A site made of loops and short stretches of helix, with greasy side chains set among polar ones, poses a double chemical problem: a binder must cover the nonpolar surface while offering partners to the polar groups it takes out of water. The thiol:disulfide interchange protein presents such a site, and the binder here is a nanobody. All structures and effects on binding come from computation, and none should be taken as a laboratory result.

Target sequence: MKKFVLGGLSAAIMAFSGTTMAADFVAGKDYTVIANPGKVDVPGKIEVREFFWYGCPHCYKLEPFMQTWLKQLPKDVNFIRTPAAMNKVWEQGARAYYVSEALGVRQKTHLPLFHAIHAQNQQLFDQASLAKFYVNYGVPEQKFNSMFNSFPITSKIAESNKLAQQYQLTGVPAIVVNGKYVVQGEDGKVTQVVNYLIQKERTAKK

Starting nanobody: QVQLVESGGGLVQPGRSLRLSCAASGYDAIGIYMAWYRQAPGKQRELVASIYIWGSTKYADSVKGRFTISRDNGKNTVYLQMNSLKPEDTAVYYCNVNGWGYWGQGTQVTVSS

The two are predicted to dock like this:
């Protein structure tokens, strides 16, 4: 464990006491090792890929921790959100995510959609209800509907499912680091384990 | 809200069979991944068998050839057929849906003469 003390390092003794420590985490306990690892999208960067579903209460609970973590994202890390579509209900939310991305409204709708479902108990689990939600963000219902089942969006769904199957994901949320490790959870430990795995991948390069 | 209703546990003699079932309900109930875990007294919970919605299965080495997992997607139900039961199979068996997501309360299986 490494310790360091912030502020008036007027005492060398404080170097033995109050510091931020990097935790060591254990494979099979704190994260899992993927049997069939994947490639990263951007060579030379460490990839952190979040699989989620808007209807998942665990994903909703994790979201504030991910938002905080993203404010401190290192330049050598590539963060990707991949909406899970591993059943017909989840697929509806995944299609909405990719439509919102294509129409440039993802950033301003991502948290509000989570809130609408979980804090306001709106049943936003089909195309019609999702289309009405996005009207509130300047997306005409007809435009949303025309893209929702389009070939480009359906292709992104197929890619999401291919990765989820390759990584043998059992559910969401699931944070995949460098296509090699899976972290699951709903609180700040998730981002601590992710940061540990990022550092592990940095040192493995040398 | 996902609700898991387990059934089929009981007391049986060695060499006999039991069939466990777990019915899932709720809007998140369509299980991508459905599994049976077990926990014997004083031991950690362990995976017994799992099945994905696309059909892929996995078994613990200790149950291969004796246990069969299956699912009925129309009923959102997972089954564990347990043949040639041994005293070592004695445990509480837990239904799991979507991995970390949802767990049943457990059903006792006791194999003793």
């Amino acid at each position: 464990m490494k310790k360091f003390v912030l502020g008036g390092l007027s005492a060398a003794i404080m170097a033995f006491s109050g510091t931020t420590m990097a935790a060591d985490f254990v494979a099979g306990k704190d994260y899992t090792v993927i049997a069939n690892p994947g490639k990263v999208d951007v060579p030379g960067k460490i990839e952190v890929r979040e699989f989620f579903w808007y209807g998942c209460p665990h994903c909703y609970k994790l979201e504030p921790f991910m938002q905080t973590w993203l404010k401190q994202l290192p330049k050598d890390v590539n963060f990707i959100r991949t909406p899970a579509a591993m059943n017909k209900v989840w697929e509806q939310g995944a299609r909405a995510y990719y439509v919102s991305e294509a129409l440039g409204v993802r950033q301003k709708t991502h948290l509000p959609l989570f809130h609408a479902i979980h804090a306001q108990n709106q049943q936003l689990f089909d195309q019609a209800s999702l289309a009405k939600f996005y009207v509130n963000y300047g997306v005409p219902e007809q435009k949303f509907n025309s893209m929702f089942n389009s070939f480009p969006i359906t292709s992104k769904i197929a890619e999401s499912n291919k990765l989820a199957q390759q990584y043998q994901l059992t559910g969401v949320p699931a944070i995949v680091v460098n296509g090699k490790y899976v972290v699951q959870g709903e609180d700040g430990k998730v981002t601590q384990v992710v940061n540990y795995l990022i550092q592990k991948e940095r040192t493995a390069k040398k | 809200q996902v609700q898991l209703v387990e059934s089929g546990g009981g007391l049986v003699q060695p060499g006999r069979s039991l069939r466990l079932s777990c019915a899932a309900s709720g809007y998140d109930a369509i299980g991508i991944y459905m599994a049976w875990y077990r926990q014997a007294p004083g031991k950690q919970r362990e995976l017994v068998a799992s099945i994905y919605i696309w059909g892929s299965t996995k078994y613990a080495d200790s149950v291969k050839g004796r246990f069969t997992i299956s699912r009925d997607n129309g009923k959102n139900t997972v089954y564990l057929q347990m043949n040639s039961l041994k005293p070592e199979d004695t445990a509480v068996y837990y239904c799991n849906v979507n991995g970390w997501g949802y767990w049943g309360q457990g059903t006792q299986v006791t194999v003793s003469s």

Residues are numbered sequentially along each chain, without an antibody scheme. In the nanobody's CDR1, Y27 and D28 lie against target W53, I30 and I32 meet the target segment from M86 to W90, and Y33 rests on target T170. In CDR2, Y52 and W54 contact target Q168 and Q165, respectively, while W100 and G101 of CDR3 meet target H58. Each variant is made from and compared with the current lead, initially this starting design.

The variant combining I32F, Y52F and W100M is far inferior by the score. In the current lead, I32 nestles against target M86, N87 and W90, Y52 hydrogen-bonds to the backbone of target Q168, and W100 covers target H58 and Q184 to E186. The variant cannot be placed reliably on the target, and with every CDR altered, no single edit can be blamed.

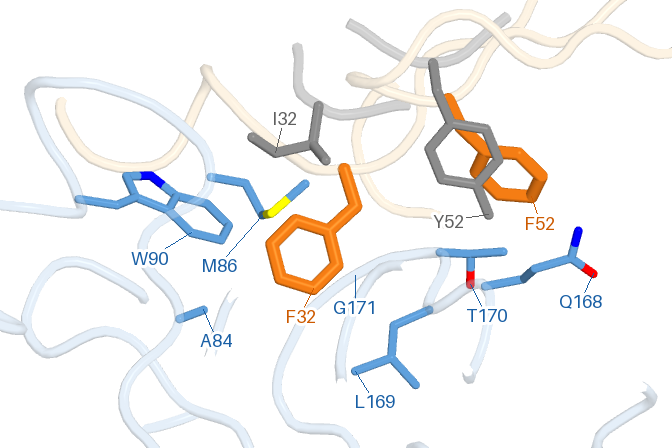
Edits I32F and Y52F near target M86, W90, Q168 and T170, with old side chains in gray, new ones in orange and target residues in blue. Only one of the repeated predictions is pictured each time, with dashes for its possible hydrogen bonds; the text goes by what most predictions agree on, which may be fewer bonds.

W54N, alone in CDR2, is inferior by the score. The tryptophan lies against target Q165, whereas asparagine only grazes it. A broad ring probably covers this helical glutamine better than a short amide can.

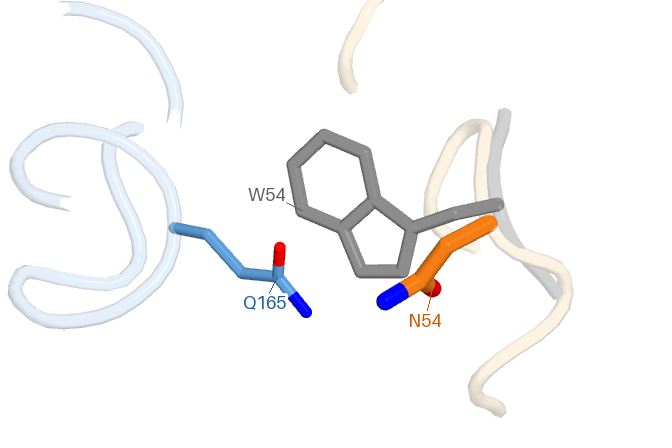
The W54N edit beside target Q165.

At the same position, W54T proves far inferior. The ring that meets target Q165 is again removed, and this time no dependable binding geometry emerges. Both results suggest that a small polar side chain cannot replace the indole's surface.

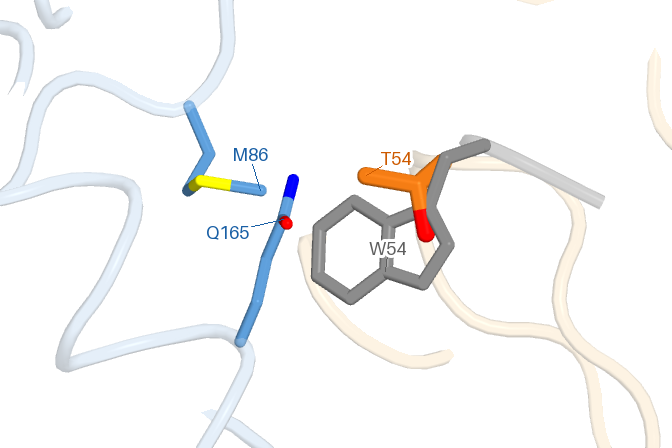
The W54T edit near target M86 and Q165.

Pairing Y33V with G101L gives a greatly inferior variant. Y33 ordinarily leans on target T170, and the G101 backbone hydrogen-bonds to target H58. Valine shortens the reach of the former position and leucine may crowd the latter, but the modelled complex is too uncertain to confirm either idea.

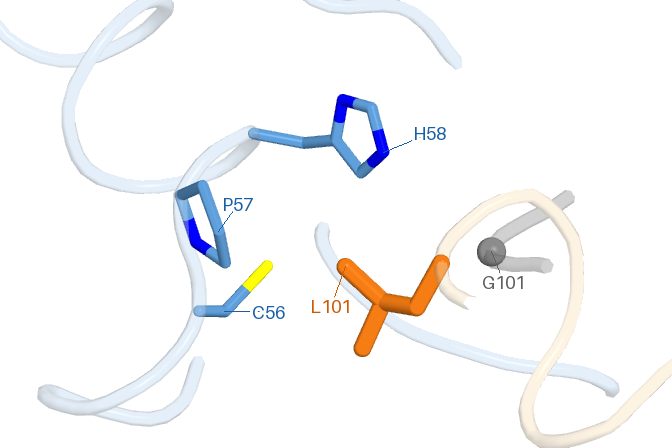
The G101L edit near target C56, P57 and H58.

By the score, Y33N alone is also far inferior. It removes the CDR1 ring resting on target T170 and leaves the nanobody without a trustworthy placement. Since this edit is isolated, it suggests that the tyrosine's flat surface matters, a reading consistent with the variant containing Y33V.

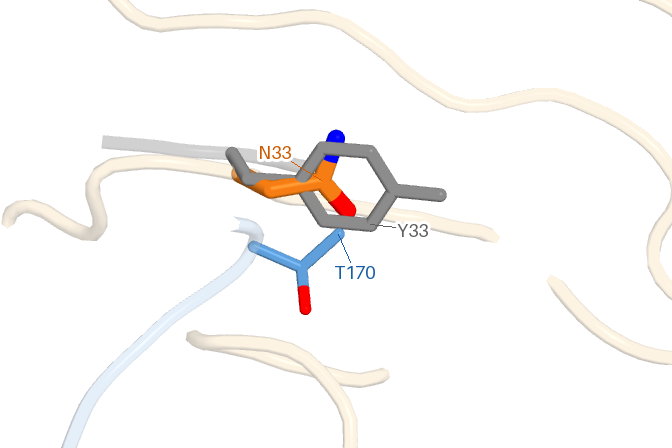
The N-terminal CDR edit Y33N beside target T170.

The CDR3 edit N98L is far inferior to the current lead. N98 only brushes target W90, T170 and G171, and leucine's contacts cannot be established, so contacts do not explain the loss. The position may need a small polar group, perhaps to hold the loop's shape.

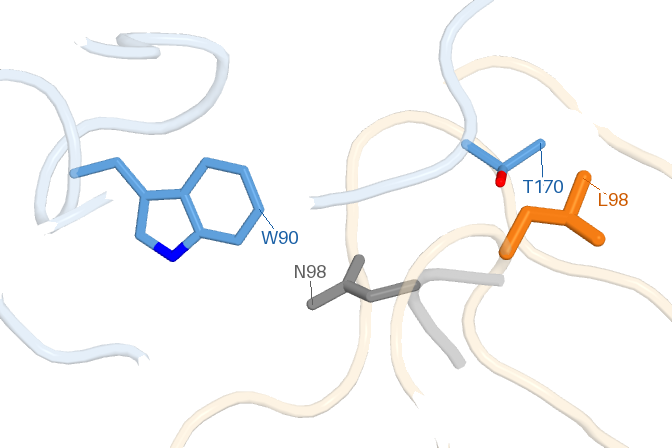
N98L near target W90 and T170, with the variant laid onto the earlier design's pose.

Together, D28L, Y52H and N98Y yield a far inferior variant with no well-defined complex. The edits replace D28 against target W53, remove the Y52 hydroxyl near target Q168, and put a bulky ring where N98 makes only glancing contact. Any of these could contribute.

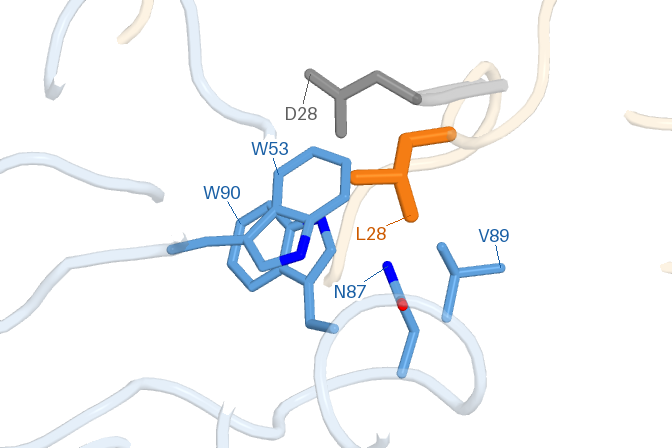
D28L near target W53, N87, V89 and W90, superposed on the earlier design's pose.

A variant carrying W54L, N98F and G101Q is likewise much inferior by the score, and its position on the target is unresolved. It gives up the indole on target Q165, enlarges residue 98, and adds a side chain to the glycine that bonds to target H58. Lost surface and crowding are both plausible causes.

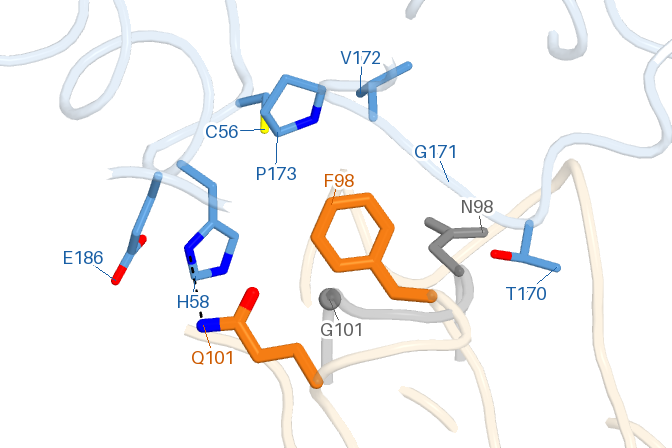
N98F and G101Q near target H58, T170, G171 and E186.

The combination D28I, N98D and G99S is superior by the score and becomes the current lead. Residue 28 trades contact with target W53 for target V89 and F125, nonpolar partners suited to isoleucine. D98 settles against target T170 and G171, which asparagine only skims. Where G99 hardly reaches target T170, S99 rests on it and, now bearing a hydroxyl, hydrogen-bonds to target T170 and Q184. Binder I53 and W54 also gain contact with target M86. The benefit cannot be divided among the edits, all of which carry forward.

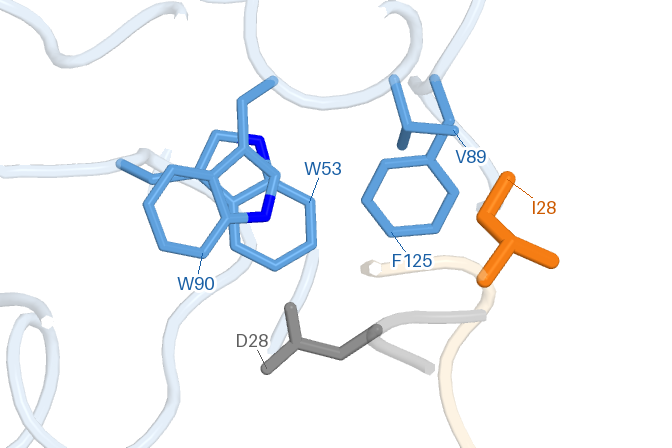
The D28I edit among target W53, V89, W90 and F125.

Introducing W100Y with the reversion I28D makes the design inferior. Residue 28 leaves target V89 and F125 for target W53. Y100 keeps target H58, G185 and E186, bonding to the backbone of the last, but loses the tryptophan's contacts with target P173 and Q184. Binder S99 also stops resting on target T170. The new hydrogen bond apparently does not offset these combined losses.

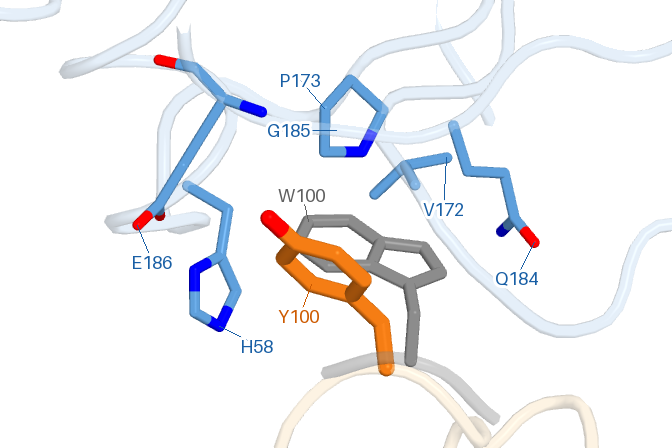
The W100Y edit near target H58, P173 and Q184 to E186.

With W100N and Y102T, the variant is far inferior by the score. In the current lead, both CDR3 rings lie against target H58, and W100 extends to target P173 and Q184 to E186. No reliable arrangement is predicted for the smaller polar replacements, which probably leave much of this patch uncovered.

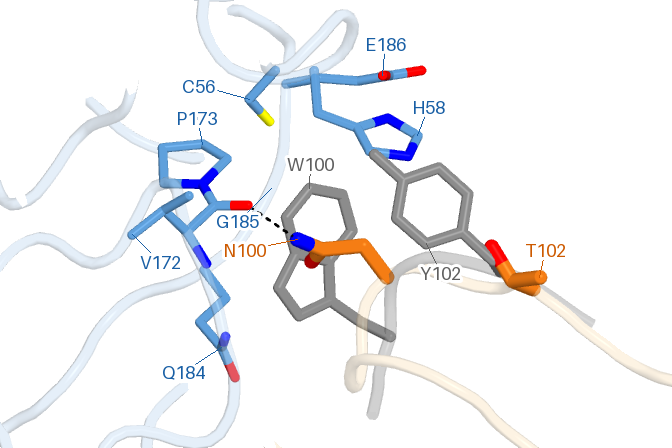
W100N and Y102T near target H58, P173, Q184 and E186.

I32F together with W100Y is inferior to the current lead. F32 retains the isoleucine's contacts with target M86 and W90 and adds target T170 and G171. Y100 exchanges target E186 for V172 and hydrogen-bonds to the backbone of target P173 and G185. Binder S99 gains a backbone bond with target T170, while binder D98 loses its hold on target T170 and G171, possibly displaced by F32. Added contacts thus need not improve a design.

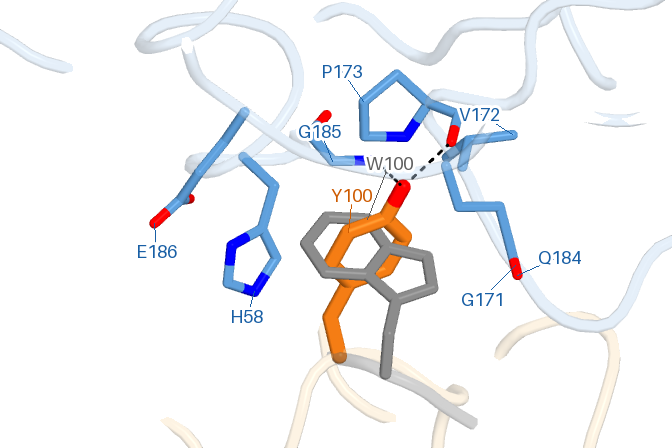
The W100Y edit near target H58, V172, P173 and G185.

The score places I30R, S99V and W100S, made together, as far inferior, and no credible complex results. I30 makes only faint contact with target N87 and W90, but the other positions are closely engaged. Valine lacks the serine hydroxyl available to target T170 and Q184, and serine at 100 is unlikely to span the surface that tryptophan covers.

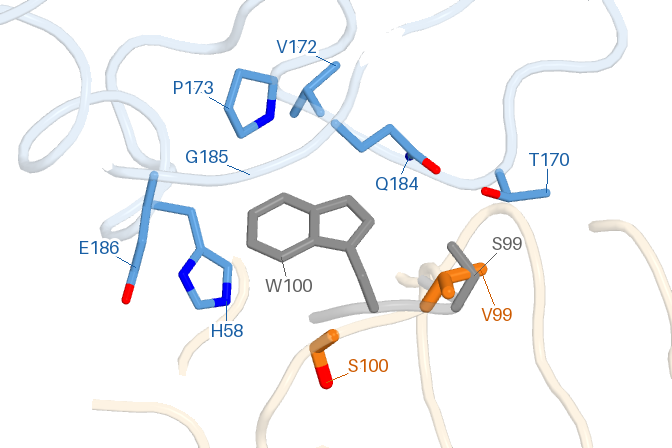
W100S and S99V near target H58, T170 and Q184, overlaid on the earlier design's pose.

A29G, a lone edit in CDR1, is superior by the score and is kept in the current lead. Alanine lightly touches target W53 and W90, and glycine is just as loosely associated with target N87 and V89. The nanobody shifts, however: its I32 gains target N87, while its I53 leaves target M86 and its D98 leaves target T170. These contacts do not clearly explain the gain; glycine's backbone freedom may let the loop sit more comfortably.

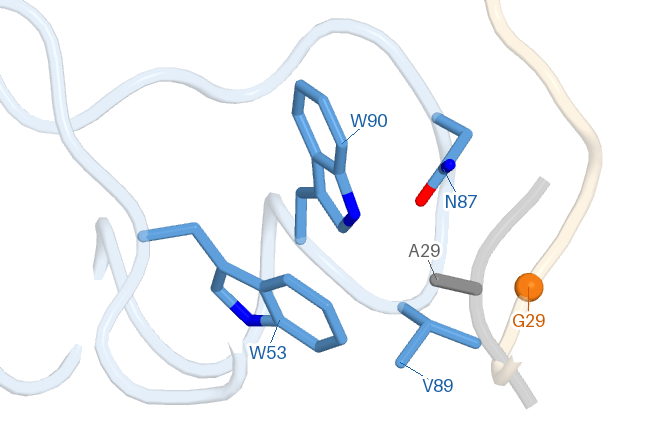
The A29G edit near target W53, N87, V89 and W90.

Combining I32W, Y33H and W100V produces a greatly inferior variant whose contacts cannot be assigned. Tryptophan may be too large for the place I32 occupies against target M86, N87 and W90. Meanwhile, histidine changes the ring on target T170, and valine removes the one on target H58. Their effects cannot be separated.

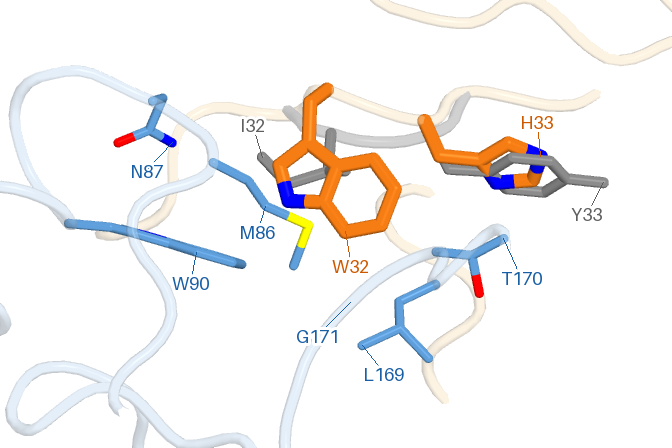
I32W and Y33H near target M86, W90 and T170, placed on the earlier design's pose.

The variant with I30V and Y52F is superior by the score, and both edits are retained. V30 preserves the hydrogen bond that I30 makes to target N87, as befits a bond from the binder's backbone. In the current lead, Y52 rests on target T170 and no longer shows its initial bond to target Q168; F52 lies against both. Shedding an unused hydroxyl may help the ring fit, although neither edit is tested alone.

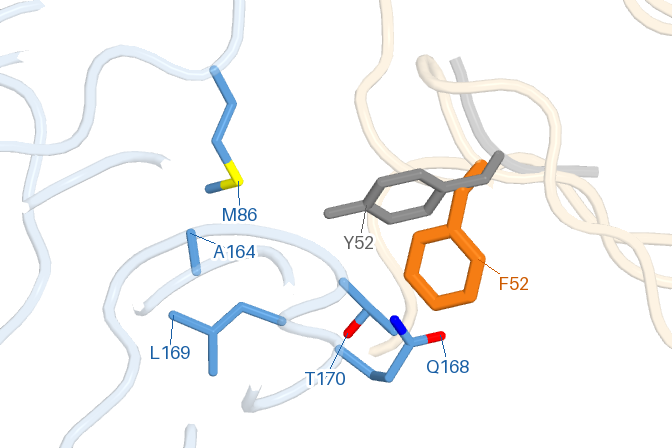
The Y52F edit near target M86, Q168 and T170.

This variant is the best design overall. It carries D28I, A29G, I30V, Y52F, N98D and G99S, is far superior to the start by the score, and has a confidently predicted interface.

Final nanobody: QVQLVESGGGLVQPGRSLRLSCAASGYIGVGIYMAWYRQAPGKQRELVASIFIWGSTKYADSVKGRFTISRDNGKNTVYLQMNSLKPEDTAVYYCNVDSWGYWGQGTQVTVSS

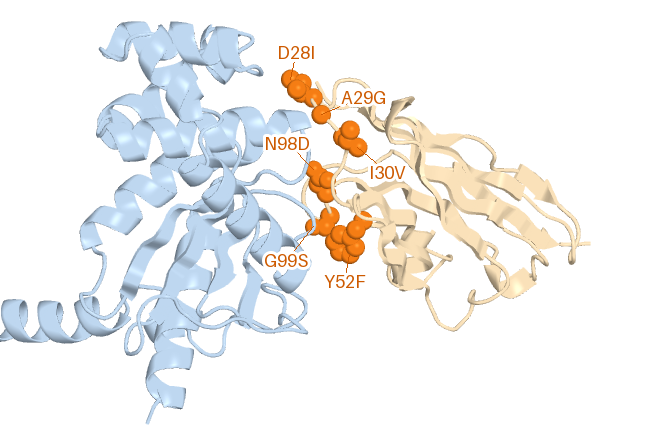
The whole final complex, with the target in pale blue, the binder in pale orange and side chains that differ from the start as orange spheres.

Against this target, the predictions favor broad nonpolar contacts around a small polar center. The aromatic contacts come from binder Y33 on target T170, F52 on target Q168 and T170, W54 on target Q165, W100 across target H58 and Q184 to E186, and Y102 on target H58. Aliphatic side chains serve in CDR1, with I28 against target W53 and F125 and I32 against target M86, N87, W90 and T170. At the center, binder D98 meets target G171 and binder S99 hydrogen-bonds to target T170 and Q184. The backbones of binder V30 and G101 bond to target N87 and H58, respectively, and glycine is preferred to alanine at binder position 29.

The clearest things to avoid, each shown by isolated edits, are asparagine at binder position 33, small polar residues at 54 and leucine at 98. Every variant that replaces W100, enlarges I32 or G101, or puts a ring at 98 is also inferior, though always in company with other edits. Predicted binding is best served by keeping the existing rings and making modest changes around them.